# Side-chain substitutions in a minibinder against a Phenylobacterium metal-binding protein

The starting design is a helical minibinder of 65 residues. Its first two helices, and the loop joining them, lie against strands of the target, a metal-binding protein from Phenylobacterium. All structures and binding effects described here are computed, and none has been measured.

Target sequence: MKDLSRRDAIWALVIAGLAPARALAESPFTVYRTAGCQCCQAWVSQMESAGYRPRTVIVDDLADVRLRYKIPADLAACHTAVIHGYVVEGHVPAEDVKALLRQRPQAIGIAVPGMPAGAPGMEQADGSREAFITLLLLDGGRRRIFARH

Starting design: QPPFSFEDYEEEMYIMAKYFDEEDVEEEADEFYEEYKEKGLTGMSRKEFKKEFKAFYREMRKKRQ

This is the structural model for those sequences.
């Protein structure tokens, strides 16, 4: 009768089953854009330089994406990003994305309206820039200043 | 010290005139008043500051229309 020795062997096999924690996936950073958008690619490259790993999704029309994420039409940009459940609309600086993820406000997300000269992906060859703001998007179409640039 | 002028906020007001409504500007006026106080500036109460801040917003909106 060797039933006890087999139970001891079972205990030894359990220890060998450790898996590395590094196999866990990071939270997605998704960028919706149309094909051929060069300023979108420039912005994505700056997010990569800041240590993010955006995944691009090519869509025919951003209107459906913006409706799904409740982005007001007057703030519509050439790309829509989503990270940790927040919307990041347009040419938002990486520092503002970092601040958003640190603060975790109760909000839809942040947006830079338009294409301000000097915003990330909108750098001018002569170094010119215009002032811009990053808006905080709240429920009910409400807006606050998130950052001034 | 240079004197305070609402024209010091012209860039911010230009952007708010385009993308914010009156209710949003009312909320921002409180934040700008706190900045005004933190700089040691005097001459306006919160109520006076907010009234002038909103008046500047309305003026800037008219220029954009």
């Amino acid at each position: 009768m060797k039933d006890l020795s087999r139970r001891d062997a079972i205990w030894a096999l359990v220890i060998a089953g450790l898996a590395p924690a590094r196999a866990l996936a990071e939270s997605p950073f998704t960028v919706y854009r149309t094909a051929g958008c060069q300023c979108c690619q420039a912005w994505v490259s700056q997010m990569e330089s800041a240590g993010y790993r955006p995944r691009t999704v090519i869509v025919d029309d951003l209107a459906d994406v913006r409706l799904r994420y409740k982005i007001p039409a007057d703030l519509a940009a050439c790309h829509t990003a989503v990270i940790h459940g927040y919307v990041v609309e347009g040419h938002v600086p990486a520092e503002d994305v970092k601040a958003l993820l640190r603060q975790r406000p109760q909000a839809i997300g942040i947006a830079v309206p338009g294409m301000p000269a000097g915003a990330p992906g909108m750098e001018q060859a002569d170094g010119s820039r215009e002032a811009f703001i990053t808006l905080l998007l709240l429920d009910g179409g409400r807006r606050r200043i998130f950052a001034r640039h | 010290q240079p004197p305070f002028s609402f024209e010091d906020y012209e860039e911010e007001m230009y952007i708010m005139a385009k993308y914010f409504d009156e209710e949003d500007v009312e909320e921002e006026a409180d934040e700008f008043y706190e900045e005004y106080k933190e700089k040691g500036l005097t001459g306006m109460s919160r109520k006076e500051f907010k009234k002038e801040f909103k008046a500047f917003y309305r003026e800037m909106r008219k220029k954009r229309q």

The binder's I15, M16, F20 and F32 cover a nonpolar patch formed by the target's F132, I133, L135 and I145, while its Y19 reaches L75 and P113. Acidic binder residues face the target's R142, R144 and R148, and Y19, D24 and E28 make hydrogen bonds at the target's R143 and I145. Throughout, residues numbered up to 65 belong to the binder and higher numbers to the target. Each step modifies the running best, initially the starting design, and is compared with it.

## Step 1: F20M + R64L

F20, in the connecting loop, rests against the target's I133, L135 and R143 through I145. R64, in the third helix, has no lasting contact with the target.

The modelled interaction gets much stronger, and both substitutions are carried forward. M20 keeps all of these neighbours except I133, which the binder's E12 now touches, and E27 gains a salt bridge to R142. L64 stays off the interface. Flexible methionine may fit the site better than a rigid ring, although the two substitutions are not tested separately.

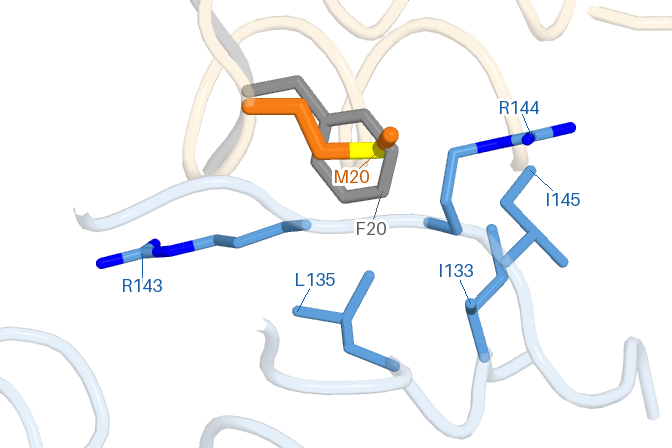
F20M beside I133, L135 and R143 through I145, with the old side chain gray, the new one orange and target residues blue. The close-ups each come from a single predicted structure, whose polar contacts are dashed; the text follows the consensus of the predictions, so the two can differ.

## Step 2: M20L + E23Q + E35K

M20 lies against L135 and R143 through I145. In the second helix, E23 forms a salt bridge with R142, and E35 with R148.

This variant is far inferior by the score. L20 only grazes the target, Q23 touches R142 without pairing charges, and K35 places a positive charge near R148. Looser packing and poorer charge matching probably both contribute.

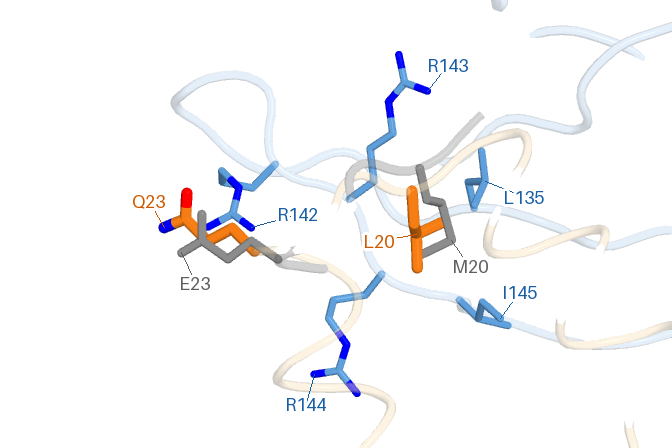
M20L + E23Q with the target's L135 and R142 through I145.

## Step 3: E12F + D24Y + F32M

E12 touches I133 and pairs with R148. D24 pairs with R142 and hydrogen-bonds to the backbone of R143, while F32 leans on I145 and R148.

The modelled interaction weakens sharply, and the binder cannot be placed reliably, so its new contacts are unknown. Replacing acids with large aromatic rings beside a basic surface is a plausible cause, but F32M may share responsibility.

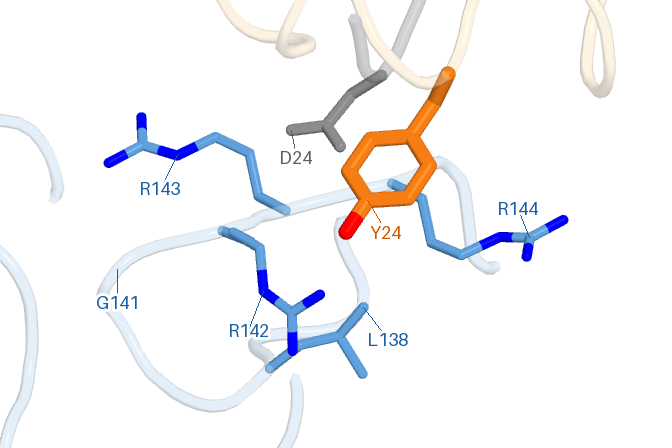
D24Y near the target's L138 and G141 through R144.

## Step 4: D24Q + F32W

D24 engages R142 and the R143 backbone, and F32 sits against I145 and R148.

By the score, the pair is greatly inferior, with no dependable binding geometry. Glutamine removes the charge at position 24, and tryptophan may be too large for position 32; their effects cannot be separated here.

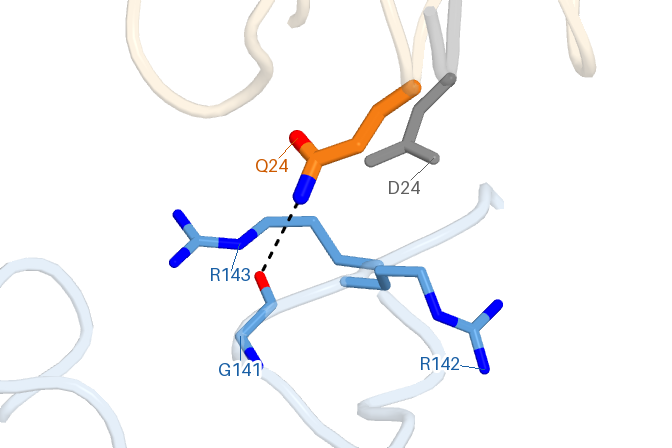
D24Q beside the target's G141, R142 and R143.

## Step 5: E11D + E23G + E28Q

E11 touches A131, and E23 pairs with R142. E28 forms a salt bridge with R144 and a hydrogen bond to the backbone of I145.

A much weaker modelled interaction results. D11 still reaches A131 and Q28 keeps the backbone bond, but G23 loses touch with the target. The salt bridges made by positions 23, 24, 27 and 28 disappear, and a new one from E31 to R144 apparently does not compensate. Glycine may also destabilize the helix.

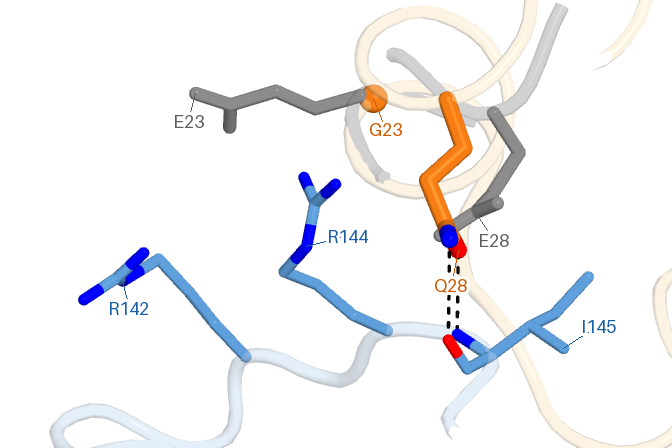
E28Q + E23G with the target's R142, R144 and I145.

## Step 6: E12N + D24N + E27R

All the original residues pair with target arginines: E12 with R148, D24 with R142, and E27 with R142 and R144.

The variant proves far inferior by the score, and its position on the target is uncertain. Neutralizing E12 and D24 while reversing the charge of E27 probably erodes the attraction to this basic surface.

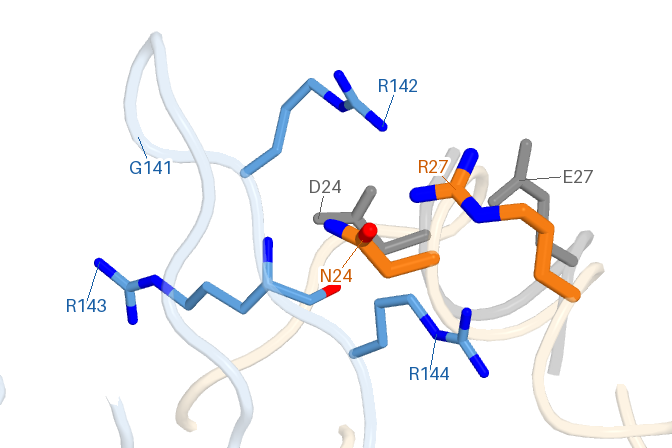
D24N + E27R facing the target's G141 through R144.

## Step 7: D24Q + E28Q

D24 and E28 each combine a salt bridge, to R142 and R144 respectively, with a hydrogen bond to the target backbone.

The modelled interaction becomes much weaker. Both glutamines preserve the backbone bonds, but the salt bridges vanish, and M20 slips away from L135 and I145. Hydrogen bonding alone therefore seems insufficient: negative charge appears to matter at one or both positions.

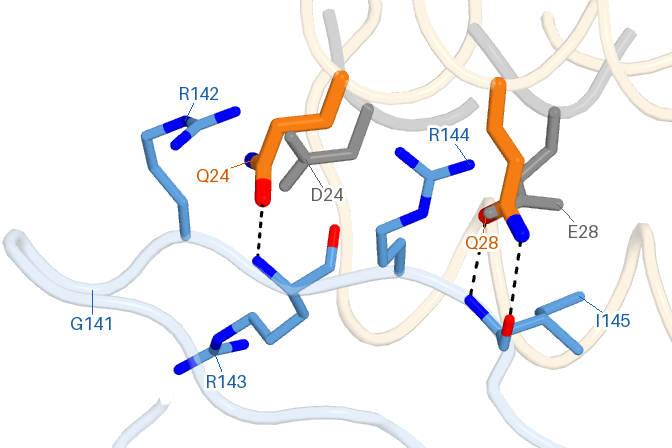
D24Q + E28Q along the target's G141 through I145.

## Step 8: E28I + E35L

E28 engages R144 and the I145 backbone, while E35 pairs with R148.

The result is far inferior by the score, and no trustworthy arrangement of the complex emerges. Hydrocarbon side chains can form neither salt bridges nor hydrogen bonds, which likely leaves these polar target groups poorly matched.

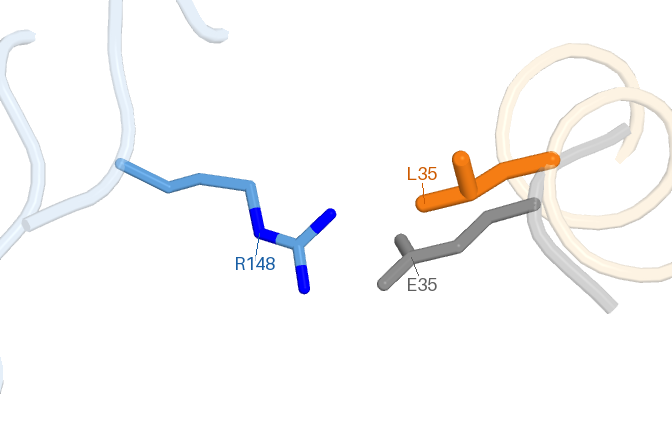
E35L beside the target's R148, with the variant superimposed on the earlier design's pose.

## Step 9: E11R + E12H + D21T

In the first helix, E11 touches A131, and E12 contacts I133 and pairs with R148. D21, in the loop, has no persistent target partner.

The modelled interaction gets stronger, and this variant becomes the running best. R11 forms a salt bridge with the target's E130. H12 nestles among A131, F132, I133 and R148 and hydrogen-bonds to the backbones of F132 and H149. The binder's F4 now reaches R148 and H149, and D8 reaches A131, while T21 remains uninvolved. The broader interface probably outweighs the lost salt bridge, though no single substitution can be credited.

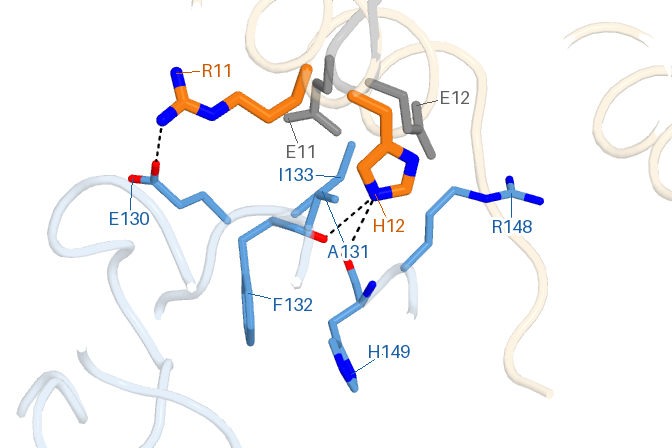
E12H + E11R with the target's E130 through I133, R148 and H149.

## Step 10: R11F + I15V + E35Q

R11 pairs with E130, I15 lies against F132 and I133, and E35 pairs with R148.

By the score, this combination is far inferior. F11 touches E130 and A131 without a salt bridge, the shorter V15 reaches only I133, and Q35 offers R148 a neutral hydrogen bond. H12 also loses its bond to F132. These losses plausibly add up.

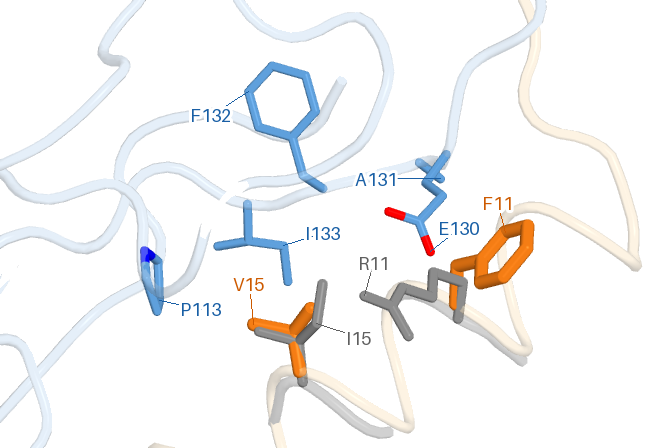
I15V + R11F near the target's P113 and E130 through I133.

## Step 11: M20F + E28D

M20 covers L135 and R143 through I145, and E28 bonds to R144 and the I145 backbone.

The modelled interaction is greatly weakened, leaving the binder's placement unresolved. Aspartate retains the charge but may be too short to serve both partners. The return of phenylalanine, present before step 1, could also account for the decline.

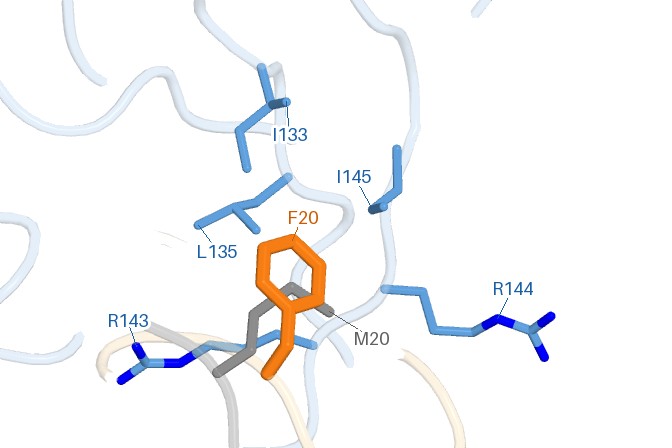
M20F among the target's I133, L135 and R143 through I145.

## Step 12: F4D + I15R + E23W

F4 rests on R148 and H149, I15 on F132 and I133, and E23 pairs with R142.

The design comes out far inferior by the score, without a reliable model of the complex. Charges replace nonpolar side chains at positions 4 and 15, and a bulky ring replaces an acid, so several mismatches are possible.

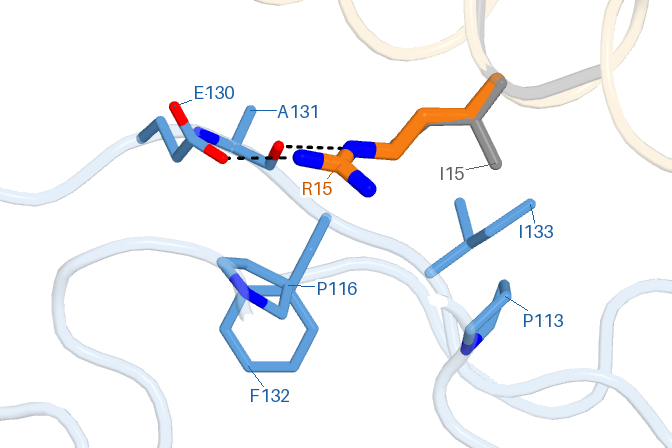
I15R near the target's P113, P116 and E130 through I133.

## Step 13: D24E + E38A

D24 touches R142 and R143, pairing with the former and hydrogen-bonding to the backbone of the latter. E38, in the second helix, makes no steady contact.

This variant is superior by the score, and both substitutions are retained. E24 keeps its neighbours and the backbone bond but not the salt bridge, and A38 stays clear of the target. The contacts do not explain the gain. Glutamate and alanine both favor helices, so a steadier second helix is one possibility.

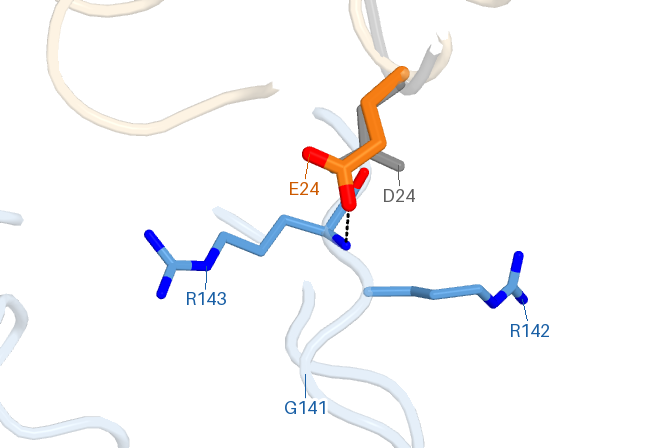
D24E beside the target's G141, R142 and R143.

## Step 14: H12P + Y14E + A38S

H12 sits among A131 through I133 and R148, bonding to the F132 and H149 backbones. Neither Y14 nor A38 consistently meets the target.

The modelled interaction gets weaker. P12 merely brushes I133 and R148, the contacts of F4 and D8 disappear, and E14 and S38 remain off the interface. Proline cannot supply histidine's hydrogen bonds and may distort the first helix.

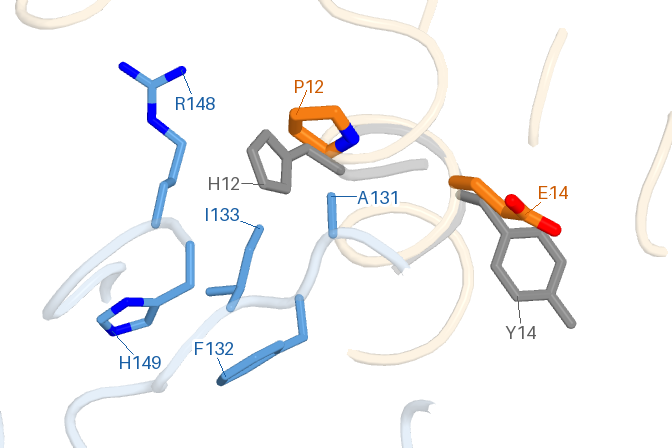
H12P + Y14E with the target's A131 through I133, R148 and H149.

## Step 15: I15A + E35Q

I15 spans F132 and I133, while E35 forms its salt bridge with R148.

The pair is far inferior by the score. A15 touches only I133, and Q35 keeps only a hydrogen bond to R148. The pattern repeats step 10 with R11 intact, suggesting that bulk at position 15, charge at position 35, or both are important.

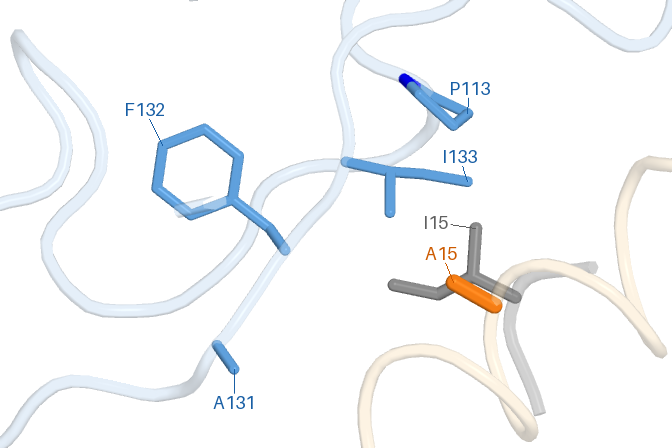
I15A near the target's P113 and A131 through I133.

## Step 16: H12E + M20F + G43T

H12 bonds to the F132 and H149 backbones, M20 lies against L135 and R143 through I145, and the loop residue G43 has no regular target contact.

Here the modelled interaction becomes far weaker. E12 regains the salt bridge with R148 but lacks the backbone bonds; F4 disengages, and M16 leaves I145. F20 touches the same residues as methionine, and T43 makes no steady contact. Losing the network around H12 is a likely contributor, though the other substitutions may matter too.

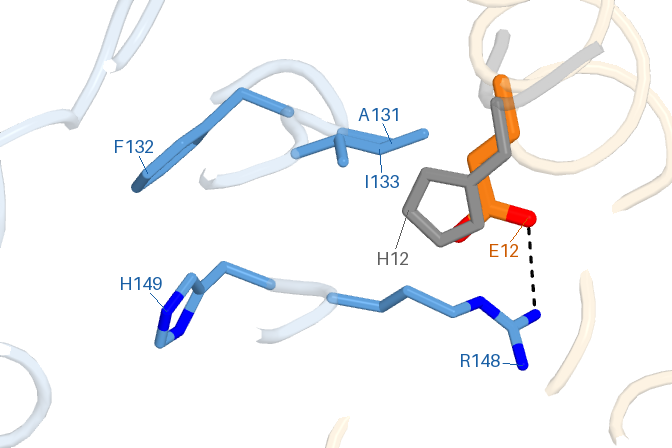
H12E with the target's A131 through I133, R148 and H149.

## Step 17: F4E + E24D + E28I

F4 lies against R148 and H149, E24 bonds to the R143 backbone, and E28 engages R144 and the I145 backbone.

By the score, the variant is much inferior. E4 no longer holds onto the target, and I28 touches I145 without either polar bond. D24 forms salt bridges with R142 and R144, which apparently cannot offset the other changes.

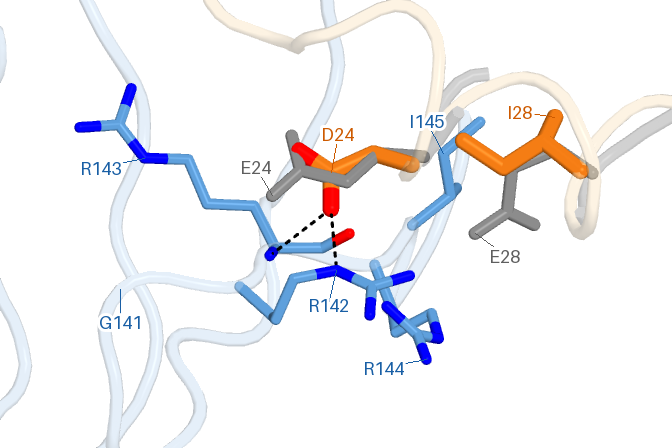
E24D + E28I along the target's G141 through I145.

## The final design and the target's preferences

The overall best is the design from step 13, carrying E11R + E12H + F20M + D21T + D24E + E38A + R64L. Its interface is predicted with confidence, and its modelled interaction is much stronger than that of the starting design.

Final design: QPPFSFEDYERHMYIMAKYMTEEEVEEEADEFYEEYKAKGLTGMSRKEFKKEFKAFYREMRKKLQ

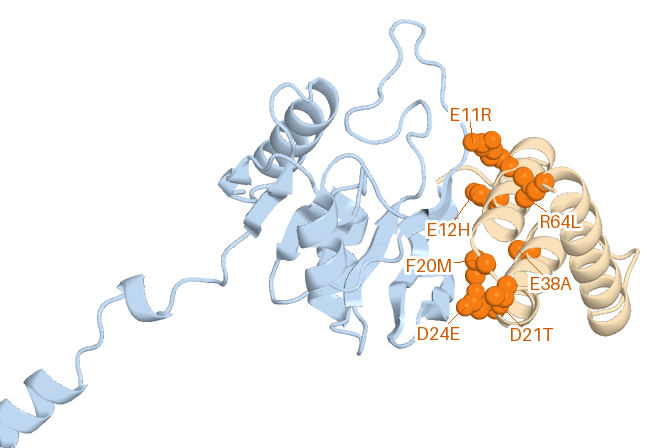
The whole final complex, with the target pale blue, the binder pale orange and side chains that differ from the start shown as orange spheres.

Because substitutions were always made in combination, preferences at single positions remain inferences. The predictions favor a nonpolar centre, with isoleucine at binder position 15 against the target's F132 and I133, methionine at 20 against L135 and I145, and phenylalanine at 32 against I145 and R148. M16 and Y19 also contribute contacts but were never varied.

Around this centre, the predictions favor acids facing the target's arginines: glutamates at 24 and 28, which also bond to the target backbone, and at 27 and 35, which pair with R144 and R148. Toward the binder's N-terminus, they favor arginine at 11 opposite E130, histidine at 12 bonding to the F132 and H149 backbones, and phenylalanine at 4 against R148 and H149.

The changes to avoid, according to the predictions, are neutralizing or reversing the acids of the second helix that face these arginines, shrinking or charging position 15, and giving up H12, M20 or F4.